# Shaping a minibinder against ergosterol biosynthetic protein 28

How does a small protein grip a surface that offers so little polar chemistry? Our site on ergosterol biosynthetic protein 28, from leotiomyceta, is mostly helical and rich in leucine, valine and aromatic side chains. Such groups favor burial, but give little guidance on exactly where a partner should sit.

The target sequence: MASAYLPQHDGLLPYFLIYAGASAIIHSAVCYAQSPRTSLRAFSGPASPVKTPEQGLLARVYGVKNIYTGMIRLSAAYALTNAALYDLAAATFAGVLFLYGTELLVYRTVRMKEGSFAFVTAGTGLVWMLLQRDWYLSS

Our starting minibinder, of 83 residues: MDYEEAMDRIKEAESKEEIADILAELFEDAKSPESYFEAFFLFGFVVAALSPGDDEKTEEYLSGLPGGEKLVEVYRAIRRLRN

This is the structural model for those sequences.
């Protein structure tokens, strides 16, 4: 009975996707429930504005992005042989690398300390999904 | 430590803990966009190599990349630690 909630594919990637998807959904809840000081903590680089309640809209927009990200990753975890979902889930990790990379290096609103978890998680997900794509899609 | 040195050390590592230490050092030493890319690439590469999958398909994919022969060698070394 509990097996209906577990991914059916062999391998560890489905569990990583559930973790990464659930984390995104949880952070969306944080974006709505807590102040920008908490919800936008990763965006604490030298060019980042002082966190105030007026940034609540930005935090909630970021939260909505995390909802889509989480839905894609959770859906892919249960359908890894679906190439479109597989590639969309990989794209969510590439998107995080793009966002955090540009905010670290160009706009200077991210510090590596607060952003390192996002970089490591997204880098791991992207590379893992690229290296094992043929296995998951053919299984 | 740089990317090439990290790959050589990972290839010769005798435990997963040793690899984790190598990756942590590489990440701590990263100072440029290129070095960050190299660090998270190696982190994901190691995770994939330690995870169940189709080693033959993965090695075929790696062999098509720039520097693919060395990547396959390092992949095989990590695989021996998978159990």
């Amino acid at each position: 009975m509990a097996s209906a909630y577990l991914p059916q594919h062999d391998g560890l990637l489905p569990y990583f996707l559930i973790y990464a998807g659930a984390s995104a959904i949880i952070h969306s809840a944080v974006c709505y429930a807590q102040s920008p000081r908490t919800s936008l903590r990763a965006f604490s680089g030298p060019a980042s504005p002082v966190k105030t309640p007026e940034q609540g809209l930005l935090a909630r927009v970021y939260g909505v992005k995390n909802i889509y990200t989480g839905m894609i990753r959770l859906s892919a975890a249960y359908a890894l042989t679906n190439a479109a979902l597989y590639d969309l889930a990989a794209a969510t990790f590439a998107g995080v690398l793009f966002l955090y990379g540009t905010e670290l290096l160009v706009y200077r609103t991210v510090r590596m300390k607060e952003g390192s978890f996002a970089f490591v998680t997204a880098g791991t997900g992207l590379v893992w999904m690229l290296l094992q794509r043929d296995w998951y899609l053919s299984s | 430590m740089d990317y090439e040195e990290a790959m050589d050390r990972i290839k010769e590592a005798e435990s997963k803990e040793e690899i984790a230490d190598i990756l942590a050092e590489l990440f701590e030493d990263a100072k440029s966009p290129e070095s960050y890319f190299e660090a998270f690439f190696l982190f994901g590469f190691v995770v994939a190599a330690l995870s169940p999958g189709d080693d033959e398909k993965t090695e075929e994919y790696l062999s098509g990349l720039p520097g693919g022969e060395k990547l396959v060698e390092v992949y095989r070394a990590i695989r021996r630690l998978r159990n």

Every structure and outcome here is computed, and none has been checked by experiment. Each step mutates the incumbent, the best design so far, and is compared with it. Mutated positions always belong to the binder.

## F41D

We begin in the binder's third helix, where F41 rests against the target's V127. With aspartate here, the design is expected to be a stronger binder and becomes the incumbent.

D41 only grazes V127, but its neighbors shift. The binder's F37 gains target L105 and F119, its F40 trades L97 and G123 for M112, and its F27 leaves V120. The benefit may come from this resettling rather than from the charge.

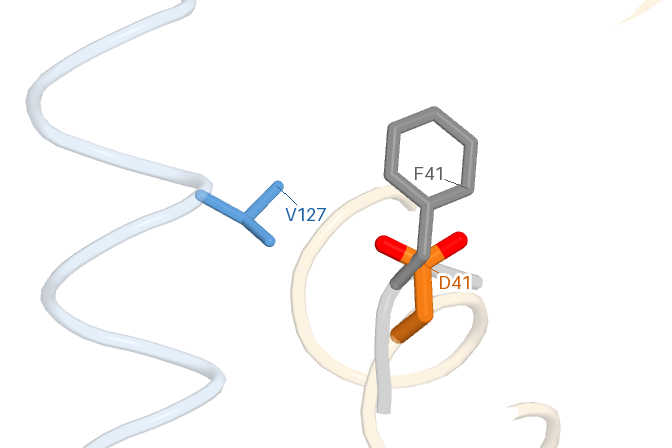
F41D beside target V127, with the old side chain gray, the new one orange and the target blue, as in all close-ups. Throughout, dashed lines are the polar contacts of just the one model drawn; the text follows the consensus of the predictions, so the two can differ.

## P33K, F43E, A48V and S51I

In helix 3, P33 touches target L105, F43 touches V120, and A48 meets W128 and L131 while its backbone hydrogen-bonds to Q132. In the following loop, S51 contacts L12 and hydrogen-bonds to W128 and Q132.

The combination is predicted to be severely damaging, and no reliable complex emerges. Charges beside greasy residues and the missing serine hydroxyl are plausible causes, but we cannot separate them.

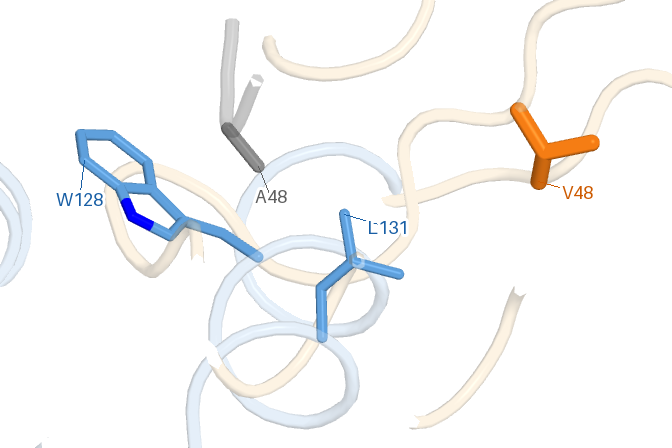
A48V overlaid on the incumbent's pose, with target W128 and L131.

## Y36F, D41H, F45W and K57M

Helix 3 places Y36 against target M112, D41 at the edge of V127 and F45 against L131. From helix 4, K57 reaches D134 and W135.

These mutations are predicted to weaken binding sharply. The binder's placement becomes uncertain, so the contacts cannot tell us which is responsible.

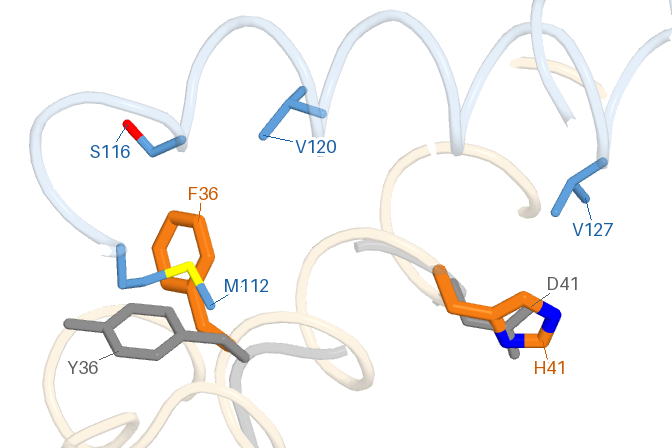
Y36F and D41H overlaid on the incumbent's pose, with target M112, S116, V120 and V127.

## F40L

Back in helix 3, F40 spans the target's M112, F119 and V120. Leucine is predicted to be advantageous, and we carry it forward alongside D41.

L40 keeps F119 and V120 but gives up M112, while the binder's Y36 gains F119. The smaller hydrophobic side chain may leave the tyrosine room to settle.

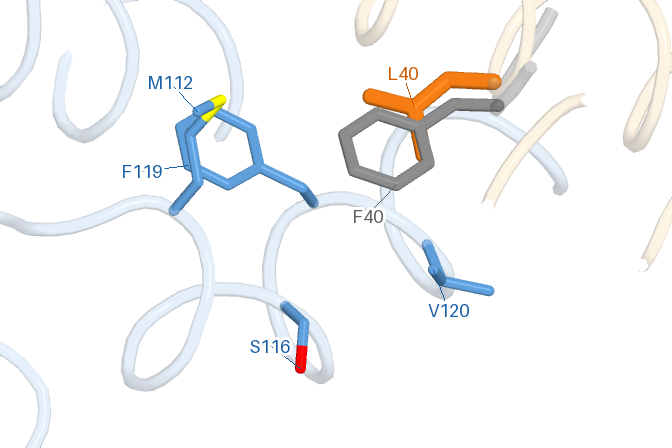
F40L among target M112, S116, F119 and V120.

## D54E

D54, in the loop before helix 4, lies against target W135. Glutamate adds a single methylene, yet the result is expected to be a much weaker binder.

We get no dependable binding geometry. Since the charge is unchanged, side-chain length may matter for this loop's shape or fit.

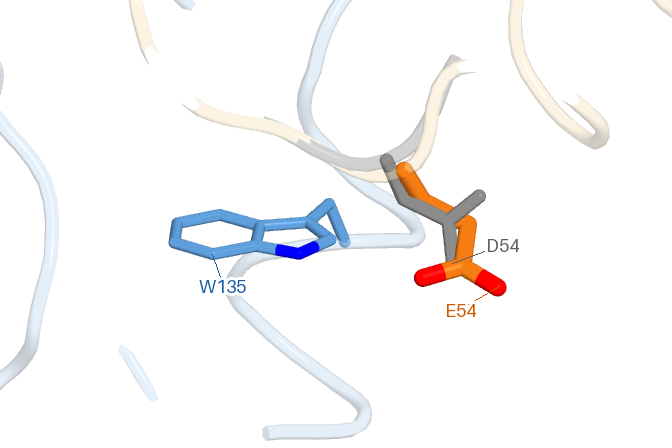
D54E next to target W135.

## Y61F

On helix 4, Y61 covers the target's L130 and L131. Removing its hydroxyl is predicted to be highly damaging.

F61 retains only L131, and the binder's K57 gains a hydrogen bond to S138. Losing L130 may contribute in this background, though such modest changes hardly explain so large an effect.

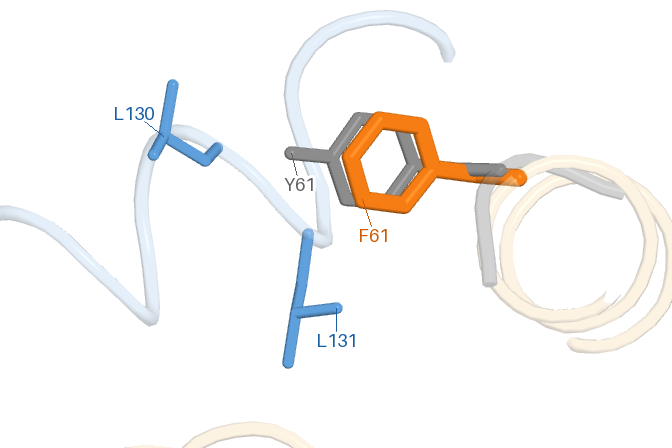
Y61F with target L130 and L131.

## A48T

A48 tucks against target W128 and L131, with a backbone hydrogen bond to Q132. Threonine is predicted to weaken binding substantially.

T48 touches all three, but the backbone bonds from binder positions 48 and 52 to Q132 disappear, and D54 and T58 bond to it instead. The binder's F45 also loses L131, and its K57 loses D134. A branched side chain probably crowds this spot.

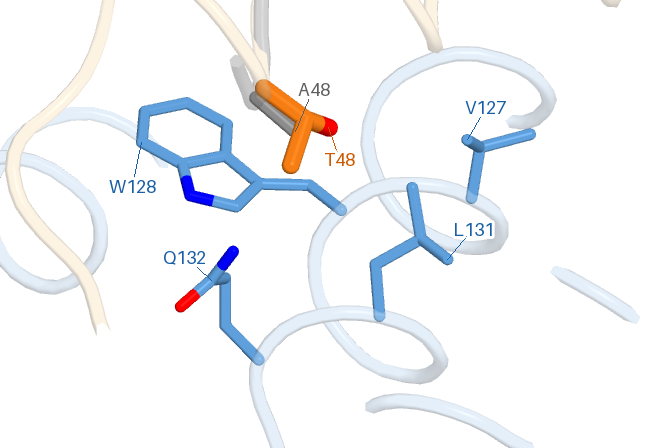
A48T among target V127, W128, L131 and Q132.

## T58L

T58, in helix 4, both touches target L131 and hydrogen-bonds to its backbone. The leucine variant is expected to be a far weaker binder.

Its position on the target is unresolved. Leucine is larger and has no hydroxyl, so it may cost both fit and a polar anchor.

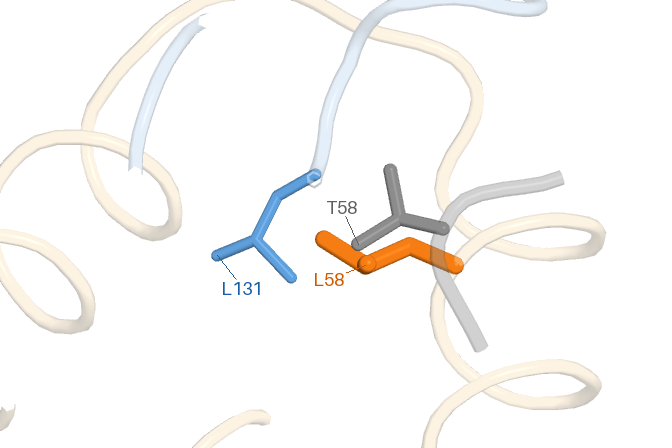
T58L beside target L131.

## Y61M

We return to Y61 and its contacts with target L130 and L131. Methionine is predicted to be damaging, although less so than phenylalanine.

M61 keeps both leucines, while the binder's T58 loses its packing against L131 and K57 bonds to S138. A flexible chain may preserve tyrosine's reach without supporting its neighbors as well.

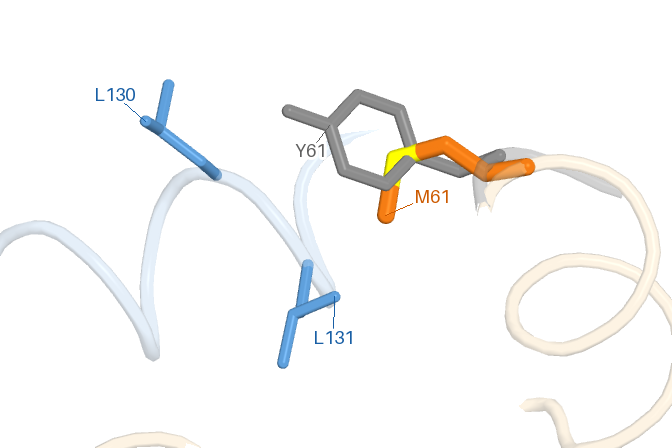
Y61M with target L130 and L131.

## Y36F, L40I, F45M and A48V

Along helix 3, Y36 meets target M112 and F119, L40 meets F119 and V120, F45 meets L131, and A48 sits by W128, L131 and Q132. Together, the replacements are predicted to weaken binding.

F36 adds S116 and V120, and I40 adds G123. However, M45 leaves L131 and only brushes V127, V48 lacks the backbone bond to Q132, and the binder's Y61 loses L130. Losses around L131 may outweigh the gains elsewhere.

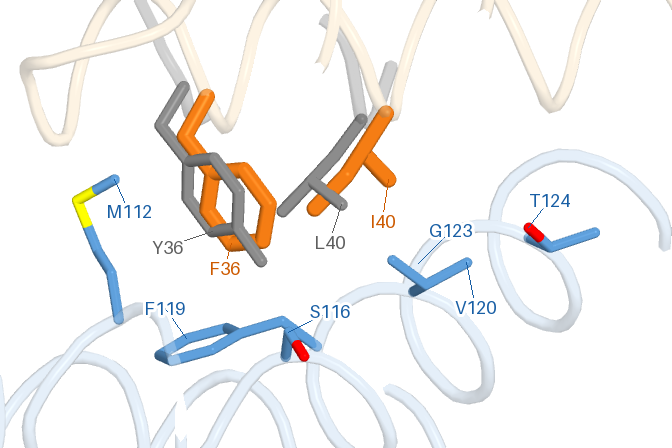
Y36F and L40I with target M112, S116, F119, V120, G123 and T124.

## Y36L

Now we change Y36 alone, where it bridges target M112 and F119. With leucine, we expect a much weaker binder.

L36 holds only M112, which suggests that it lacks the ring's reach toward F119.

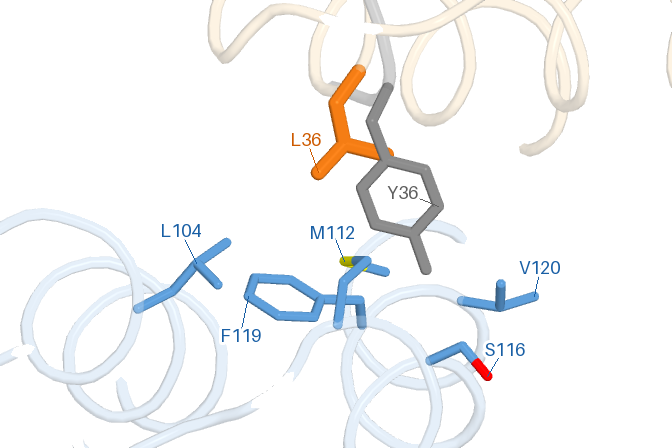
Y36L among target L104, M112, S116, F119 and V120.

## S32D, D41F, K57S and Y61F

S32, in the loop before helix 3, has no stable target contact, and D41 skims V127. In helix 4, K57 touches D134 and W135, and Y61 touches L130 and L131. This set is predicted to strengthen binding and becomes the incumbent, with L40 retained.

D32 lightly contacts M112, the restored F41 rests on V127, S57 keeps D134, and F61 keeps L131. No single mutation can take the credit. Notice that we have reversed F41D and accepted Y61F, which fared badly alone, so their effects apparently depend on their surroundings.

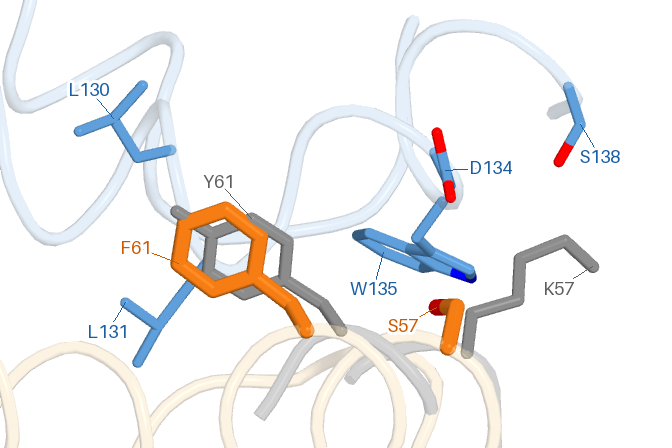
K57S and Y61F with target L130, L131, D134, W135 and S138.

## Y36M

In the new incumbent, Y36 contacts target M112 and F119 and also hydrogen-bonds to the M112 backbone. Methionine is predicted to be very damaging.

Only the packing against M112 survives. As with leucine, a hydrophobic chain seems a poor substitute for a ring bearing a hydroxyl.

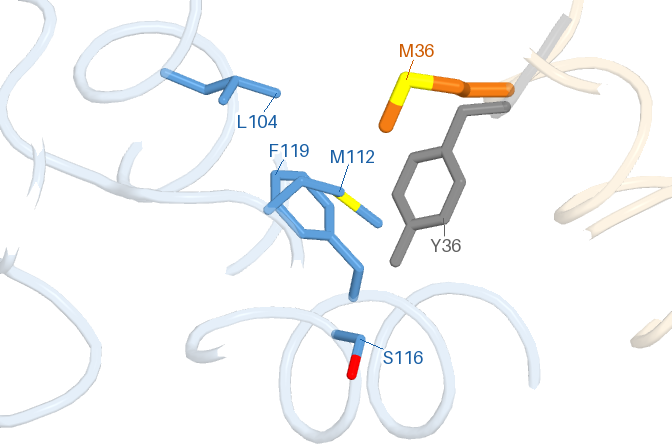
Y36M among target L104, M112, S116 and F119.

## F37I, S51M, P52K and F61Q

F37 in helix 3 contacts target L104 and F119, and F61 in helix 4 contacts L131. In the intervening loop, S51 and P52 both touch L12 and bond to Q132, with S51 also bonding to W128 and P52 touching G11.

This variant is expected to be a far weaker binder, and it has no trustworthy docked arrangement. Two rings, a hydroxyl and proline's rigidity go at once, and any could matter.

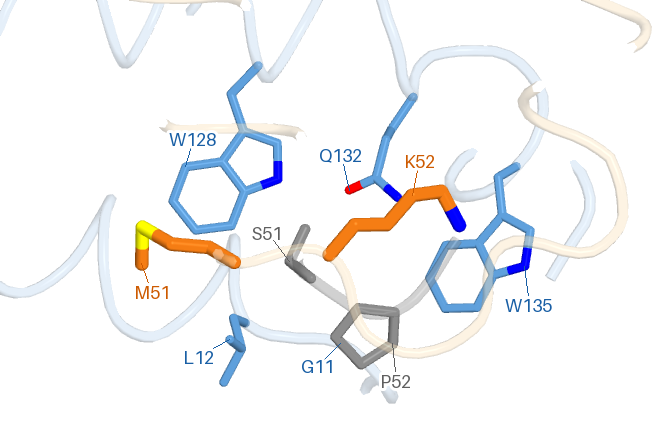
S51M and P52K with target G11, L12, W128, Q132 and W135.

## Y36K

Next, lysine replaces Y36, the partner of target F119 and of M112's side chain and backbone. The mutation is predicted to weaken binding greatly.

No convincing pose remains. Lysine can donate hydrogen bonds, but a flexible, charged chain probably suits this greasy patch poorly.

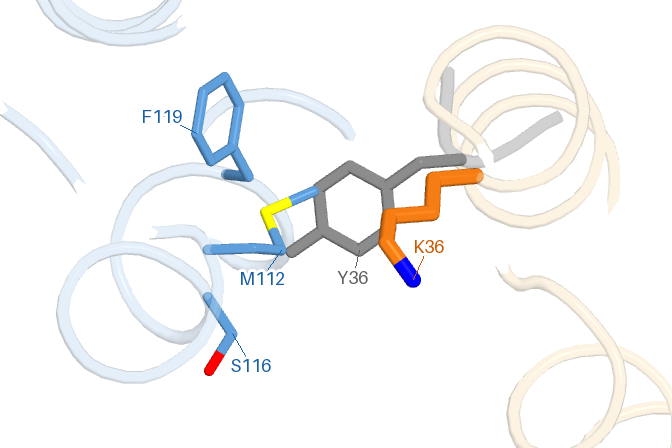
Y36K beside target M112, S116 and F119.

## F37Y, G44L, A48V and P52M

In helix 3, F37 meets target L104 and F119, G44 just brushes T124 and V127, and A48 meets W128 and L131. Loop residue P52 touches G11 and L12 and, like A48, bonds through its backbone to Q132.

Enlarging all four is predicted to be severely damaging, leaving the complex ill-defined. Crowding is a reasonable guess, though we cannot assign it to one position.

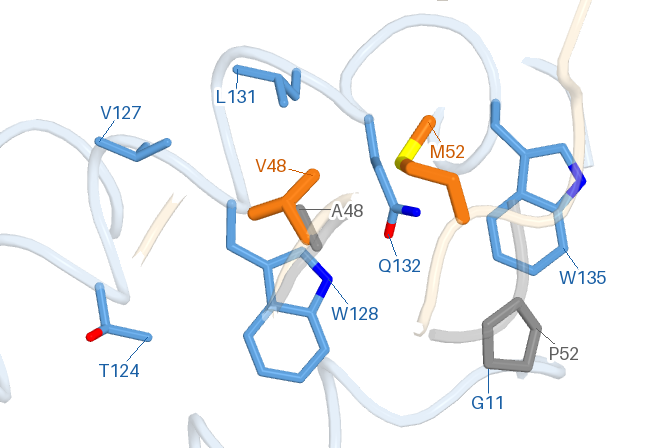
P52M and A48V overlaid on the incumbent's pose, with target G11, T124, V127, W128, L131, Q132 and W135.

## V47L

V47, late in helix 3, nestles against target T124 and W128. Leucine gives what is expected to be a much weaker binder.

Although larger, L47 loses W128 and scarcely reaches T124. Valine's compact shape seems to matter more than extra hydrophobic surface.

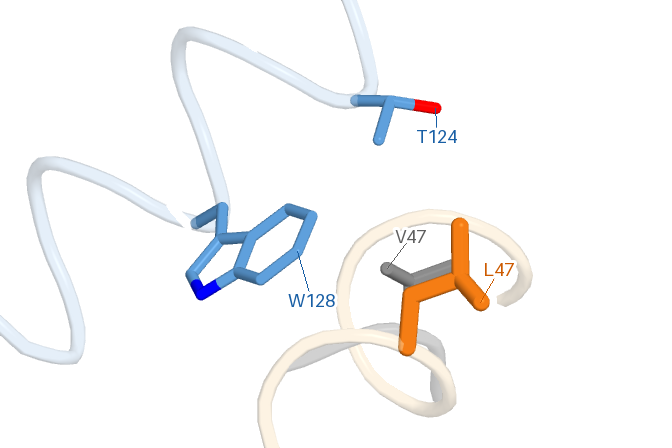
V47L with target T124 and W128.

## F37I

Here only F37 changes, the helix 3 ring that touches target L104 and F119. Isoleucine is predicted to weaken binding.

I37 makes no lasting contact, probably because it is too short. The binder's F27 gains V120, but its T58 loses the bond to the L131 backbone.

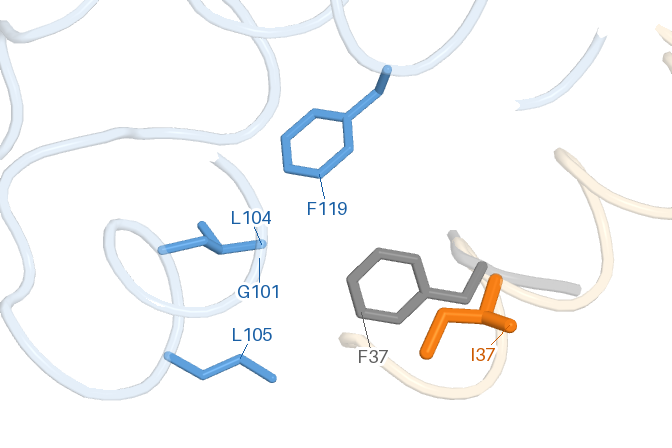
F37I among target G101, L104, L105 and F119.

## What this target wants

The best design comes from the S32D, D41F, K57S and Y61F step. It differs from the start by S32D, F40L, K57S and Y61F, has a confidently modelled interface, and is expected to be a far stronger binder.

Its sequence: MDYEEAMDRIKEAESKEEIADILAELFEDAKDPESYFEALFLFGFVVAALSPGDDESTEEFLSGLPGGEKLVEVYRAIRRLRN

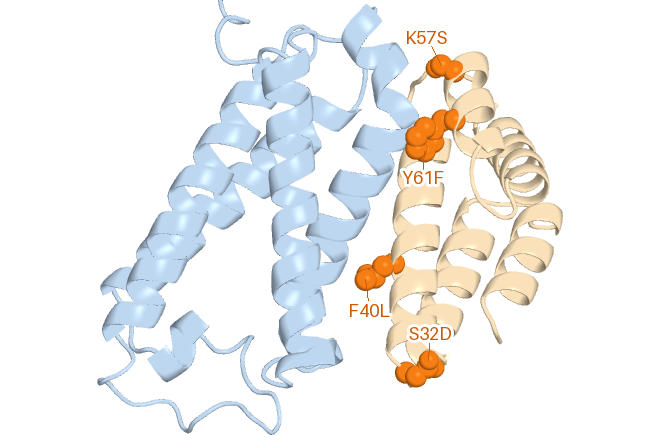
The final complex, with the target pale blue, the binder pale orange and side chains that differ from the start as orange spheres.

The predictions favor a hydrophobic third helix with closely matched shapes. Around target L104, M112 and F119, they prefer aromatic rings at binder positions 36 and 37, specifically tyrosine at 36, with leucine at 40. By target T124 and W128, they prefer compact V47 and A48.

The binder's loop holds target Q132 through S51 and the P52 backbone, although neither was tested alone. Beyond it, the predictions favor short D54 beside target W135 and the hydroxyl-bearing T58 at L131, which the binder's F45, F61 and L62 also surround. The choices at 41 and 61 appear to depend on context.

The models disfavor removing the rings at 36 and 37, adding bulk at 47, 48, 54 or 58, and disturbing the hydrogen bonds to Q132. On this greasy surface, they reward close fit and a few well-placed polar anchors.